# Interface mutations in a nanobody designed against an anti-sigma factor antagonist

The target is an anti-sigma factor antagonist from Streptomycetaceae.

Target sequence: MTDSAAARFTTADRDSPAGPVVEVTGELDYDSAPGLRTVLHRALAVRPAPPKLVIDLGGLTFCDSTGLNALLQARIDAERQGTVVHLARPTPAVARVLEITGADQVFPVDPGPPAVVPDSPTT

Starting nanobody, numbered sequentially along the chain: QLQLVESGGGLVQAGGSLRLSCTASGSATIMGWFRQGPGKEREFVAVIIVGSGDEYYVDSVKGRFTISRDNAKNTLYLQMNSLKSEDTAVYYCAAIVEIRPIFTRYWGKGTRVTVSS

All structures and outcomes described here are predicted, and none rests on a measurement.

## 1. Position 103

Changing F to M at position 103 of the binder should make binding tighter. The phenylalanine rests against target C63, D64 and V97. Methionine gives up C63 but adds target S65 and I100, perhaps because its flexible chain adapts to the surface. Elsewhere, binder D54 gains a hydrogen bond to target Q73. The mutation is carried forward.

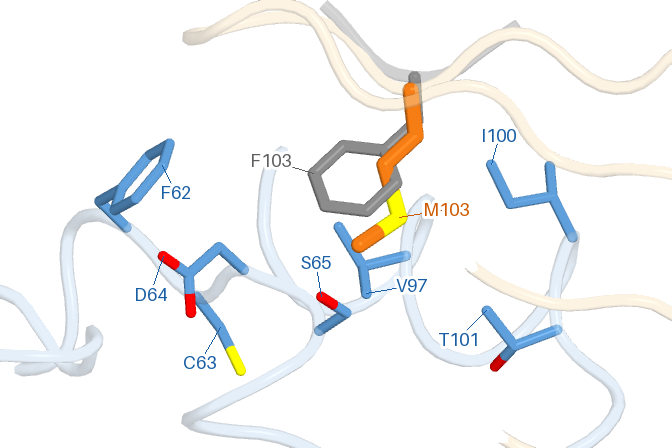
F to M at position 103, with the old side chain in gray, the new one in orange and target residues, including D64, S65, V97 and I100, in blue. In every panel, a dashed line is a polar contact in that particular model; the discussion ignores those that don't recur across predictions.

## 2. Positions 52, 56 and 105

With S to Q at position 52, Y to V at position 56 and R to H at position 105, predicted binding comes out far weaker than for the best design so far. All the original residues form hydrogen bonds: binder S52 to target N69, and binder Y56 and R105 to the target backbone at T101 and I100, respectively. The mutant cannot be placed reliably on the target, so its contacts are unknown, and it is set aside.

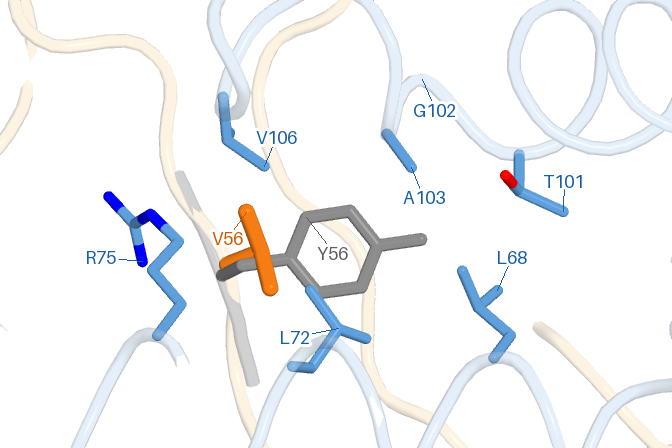
Y to V at position 56 near target L72, T101 and V106, with the mutant laid onto the earlier design's pose.

## 3. Position 56

For Y to R at position 56, the computed verdict is strongly destabilizing for binding. Besides its backbone hydrogen bond, the tyrosine covers target L72, A103 and V106. No dependable arrangement emerges for the arginine mutant, but a charged group plausibly suits this nonpolar patch poorly. Tyrosine stays.

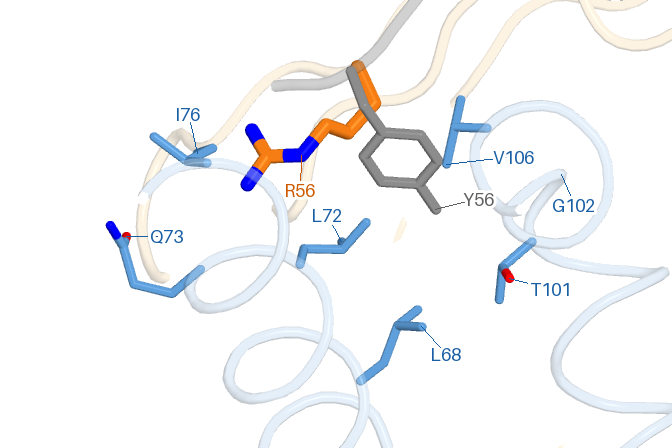
Y to R at position 56, with target L72, I76, T101 and V106.

## 4. Position 101

In short, P to G at position 101 likely leaves binding unchanged. Proline only grazes target F62, and glycine is similarly peripheral to F62 and D64. Binder I96 loses contact with target I100, and binder R100 loses its salt bridges to target E27 and D29, which suggests that these bridges contribute little. The mutant is not adopted.

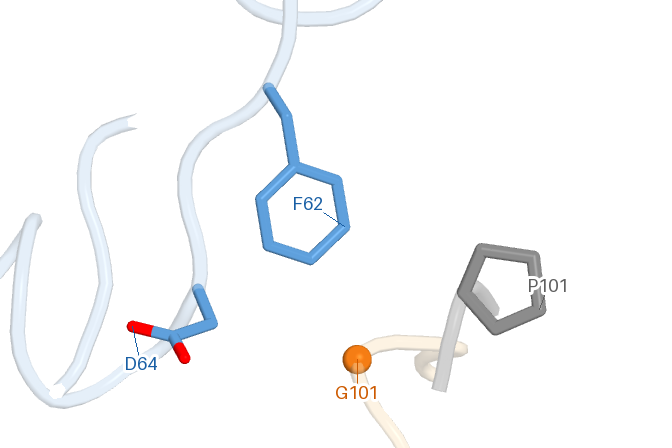
P to G at position 101 beside target F62 and D64, with the old binder laid onto the new pose.

## 5. Position 96

Introducing I to T at position 96 should make binding much weaker. Isoleucine lies against target I100 and T101, whereas the smaller, polar threonine reaches only I100. Among other shifts, hydrogen bonds to target N69 and Q73 disappear, and binder D59 approaches the like-charged target E79. Nonpolar bulk at this position may help seat the whole interface, and isoleucine is retained.

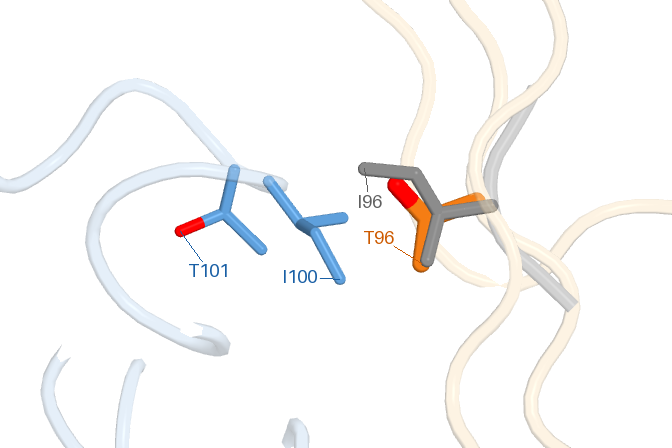
I to T at position 96, with target I100 and T101.

## 6. Positions 30, 101 and 103

With I to L at position 30, P to G at position 101 and M to F at position 103, modelled binding comes out stronger than for the best design so far. Binder residue 30 moves from target S65 to T101, while glycine stays marginal. The restored phenylalanine keeps the methionine's partners and adds target T101. Binder R105 gains a salt bridge to target E99 as binder R100 loses its own bridges.

Since methionine is preferred in the first mutant, the choice at position 103 may depend on its neighbours. No single mutation can be credited, and all three are carried forward.

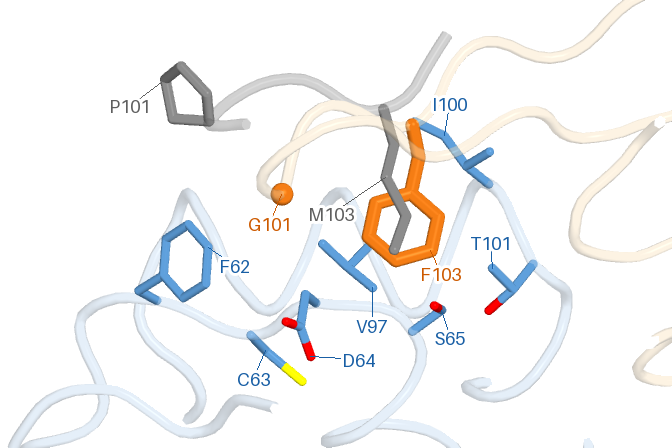
M to F at position 103 and P to G at position 101, with target F62, D64, V97, I100 and T101.

## 7. Positions 47, 56 and 98

For V to T at position 47, Y to L at position 56 and E to N at position 98, the predicted effect on binding is severely destabilizing. Binder V47 hardly reaches target T101, but binder Y56 covers the patch around target L72, and binder E98 hydrogen-bonds to the side chain and backbone of target S65. The latter two are thus the likelier causes, although the mutant has no trustworthy pose to confirm this. It is discarded.

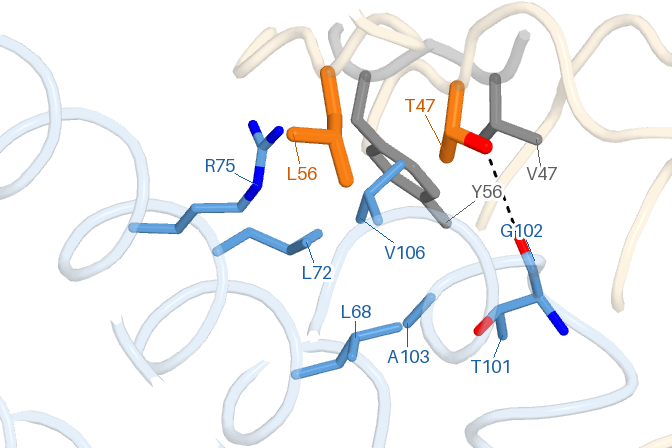
Y to L at position 56 and V to T at position 47, with target L72, T101 and V106.

## 8. Positions 30, 49 and 56

Taken together, L to Y at position 30, I to Q at position 49 and Y to V at position 56 are expected to change binding little. Valine keeps only target V106 among the old tyrosine's partners, and glutamine touches target N69 as isoleucine does. The new binder Y30 leaves target T101 for S65, L68 and N69, hydrogen-bonding to N69 and the S65 backbone. The backbone of binder Y57 also bonds to target R75. These gains may offset the loss at position 56, but the mutant is not kept.

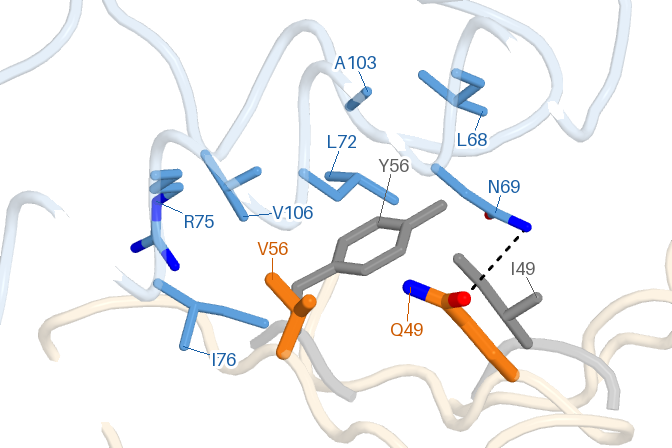
Y to V at position 56 and I to Q at position 49, with target N69, L72, R75 and V106.

## 9. Positions 98 and 105

Combining E to K at position 98 with R to S at position 105 should weaken binding greatly. Binder E98 sits near the like-charged target D64, so lysine might seem attractive, yet it cannot accept hydrogen bonds from target S65 as glutamate can. Serine is probably too short to replace the arginine's bonds to target E99 and I100. Both explanations are tentative because the mutant's placement is uncertain, and neither mutation is retained.

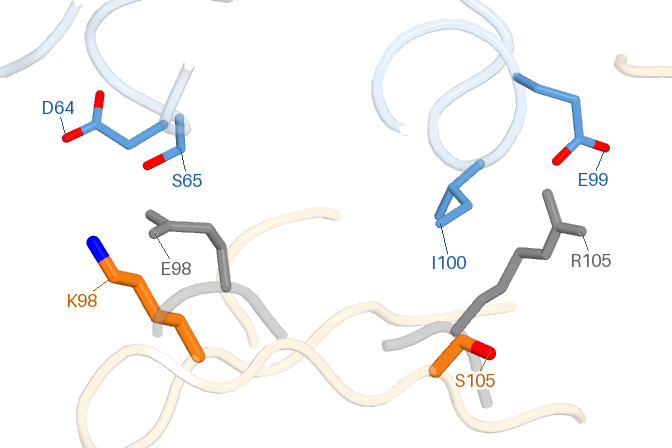
R to S at position 105 and E to K at position 98 near target D64, S65, E99 and I100, with the mutant laid onto the earlier design's pose.

## 10. Positions 47, 56 and 98

With V to H at position 47, Y to I at position 56 and E to H at position 98, computed binding falls far below that of the best design so far. Binder H47 remains marginal, and binder H98 preserves the hydrogen bonds to target S65. Isoleucine meets target L72, I76 and V106 but cannot bond to the T101 backbone. Binder F44 and I96 also lose target G102 and I100, respectively, suggesting a looser fit along this stretch. The mutant is dropped.

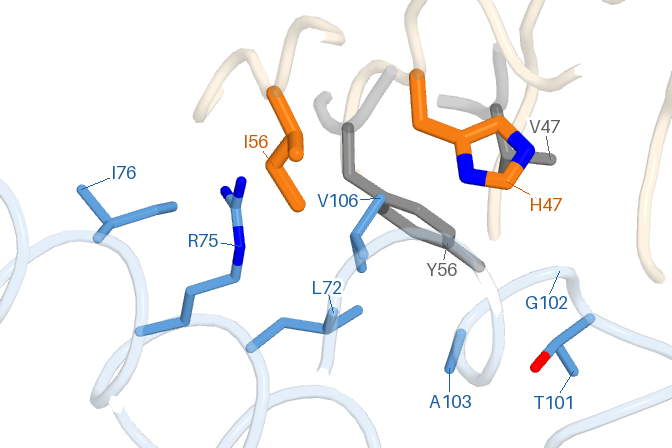
Y to I at position 56 and V to H at position 47, with target L72, I76, T101 and V106.

## 11. Positions 30, 56 and 103

For L to F at position 30, Y to F at position 56 and F to L at position 103, the predicted verdict is neutral. Binder F30 adds target S65 and L68, whereas binder L103 keeps only target V97 and I100. Binder F56 stays on the nonpolar patch without the hydrogen bond to target T101. Gains and losses may cancel, and the best design so far stands.

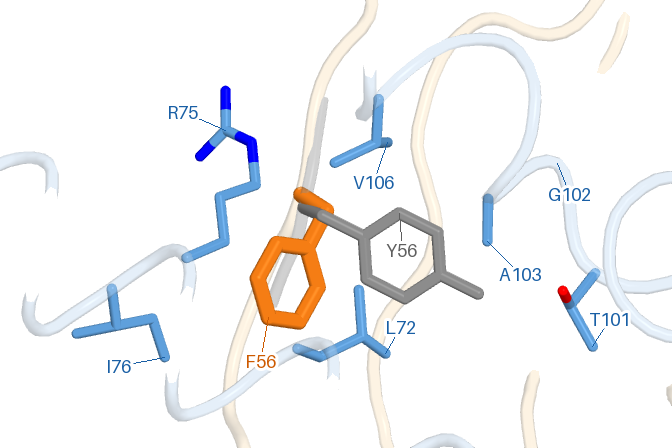
Y to F at position 56, with target L72, I76, T101 and V106.

## 12. Positions 49 and 98

Briefly, I to E at position 49 with E to Y at position 98 is predicted to give much worse binding. Binder residue 49 all but loses its contact with target N69. The tyrosine still lies against target D64 and S65 but forms no hydrogen bonds to S65, a loss that may outweigh any relief of charge repulsion. Neither mutation is kept.

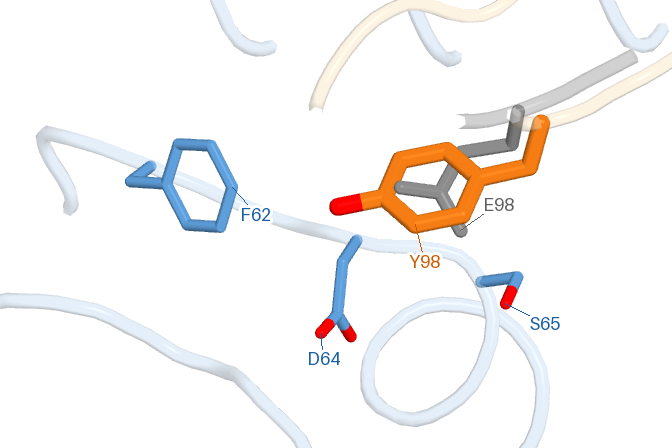
E to Y at position 98, with target F62, D64 and S65.

## 13. Positions 100 and 105

Changing R to Y at both position 100 and position 105 should make binding far weaker. Binder residue 100 merely brushes target F62 in either form. Binder Y105 still hydrogen-bonds to the target backbone, at I100 and T101, but loses the arginine's salt bridge and backbone bond to target E99. That loss is the likelier cause, though it is not isolated here. Both arginines remain.

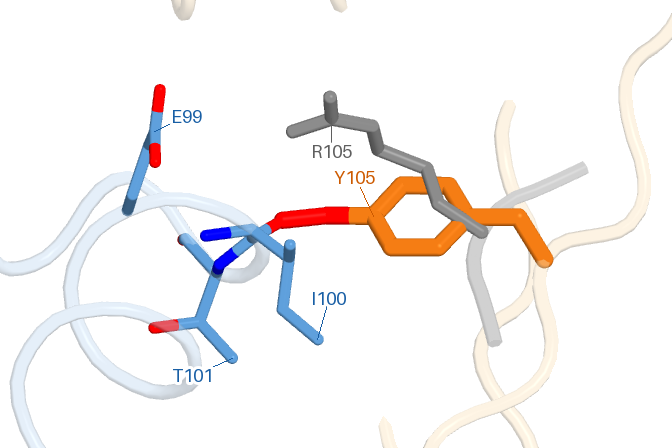
R to Y at position 105, with target E99, I100 and T101.

## 14. Positions 56, 96 and 100

With Y to F at position 56, I to T at position 96 and R to V at position 100, predicted binding comes out much weaker than for the best design so far. Phenylalanine lacks the bond to target T101, threonine scarcely reaches target I100 and T101, and valine stays peripheral. The salt bridge to target E99 is also lost. Threonine is the chief suspect, given its effect alone in the fifth mutant, and the combination is rejected.

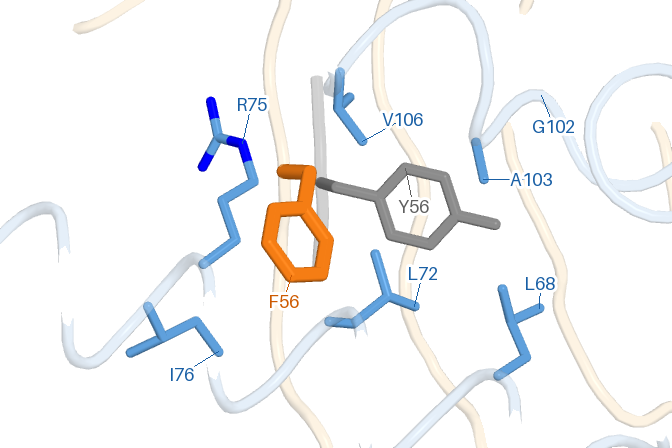
Y to F at position 56, with target L72, R75 and I76.

## 15. Positions 98 and 100

For E to D at position 98 and R to T at position 100, the computed effect on binding is neutral. Aspartate reproduces the glutamate's hydrogen bonds to target S65, suggesting that a carboxylate serves at either length. Threonine, like arginine, only skims target F62. The mutant is not carried forward.

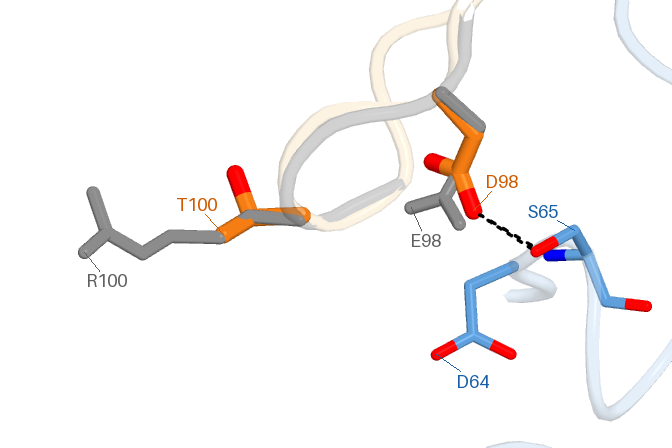
E to D at position 98 and R to T at position 100, with target D64 and S65.

## 16. Positions 30 and 54

In short, L to Y at position 30 with D to N at position 54 is expected to improve binding. Leucine touches only target T101. Tyrosine keeps that contact and spreads over target S65, L68 and N69, hydrogen-bonding to N69 and the S65 backbone. A ring with a polar tip seems well matched to this mixed surface. Asparagine preserves the aspartate's bond to target Q73 and adds contact with I76, so either mutation may contribute. Both are carried forward.

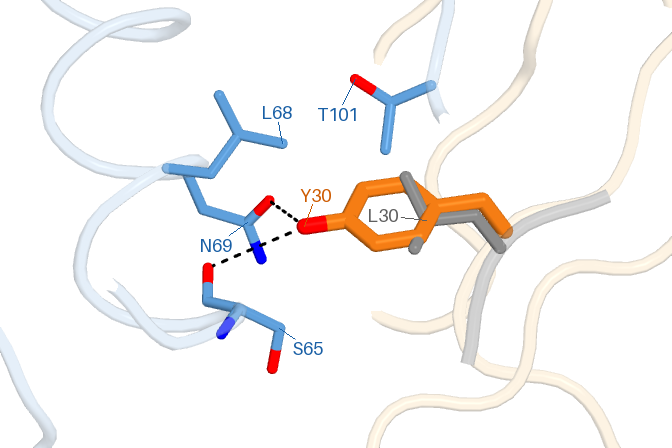
L to Y at position 30, with target S65, L68, N69 and T101.

## 17. Position 56

Introducing Y to K at position 56 should make binding weaker. The lysine still lies along target L72 and V106 and reaches I76, but the hydrogen bond to the target T101 backbone is gone. A charged, flexible chain appears to be a poor substitute for the ring, and tyrosine is retained.

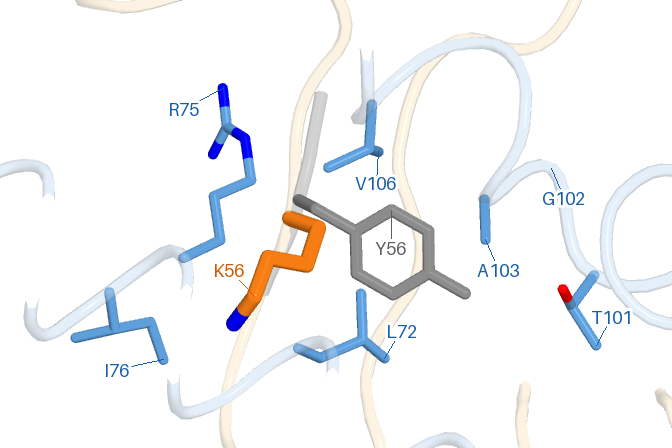
Y to K at position 56, with target L72, I76, T101 and V106.

## The final design and the target's preferences

The sixteenth mutant is the best design overall, with a confidently modelled interface and far better predicted binding than the start. Its net mutations are I to Y at position 30, D to N at position 54 and P to G at position 101.

Final sequence: QLQLVESGGGLVQAGGSLRLSCTASGSATYMGWFRQGPGKEREFVAVIIVGSGNEYYVDSVKGRFTISRDNAKNTLYLQMNSLKSEDTAVYYCAAIVEIRGIFTRYWGKGTRVTVSS

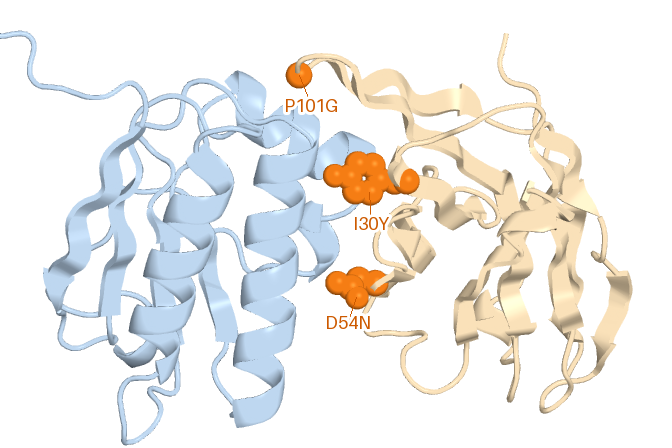
The final complex, with the target in pale blue, the binder in pale orange and the side chains that differ from the start as orange spheres.

The predictions favor nonpolar cover for the target surface from V97 to V106, supplied by binder I96, F or M at position 103, and F44, which is never varied. They also favor tyrosine at binder positions 30 and 56, where it combines broad contact with a hydrogen bond to the target backbone. Among polar residues, they favor a carboxylate at position 98 for target S65, despite nearby D64, and arginine at position 105 for target E99. Binder N54, facing target Q73, is supported only in combination with Y30.

Binder positions 100 and 101 appear tolerant. The clearest changes to avoid are a positive charge at position 56 and a small polar residue at position 96, each predicted to weaken binding on its own. Removing the acid at position 98 or the arginine at position 105 is also disfavored, although that evidence comes only from combined mutations.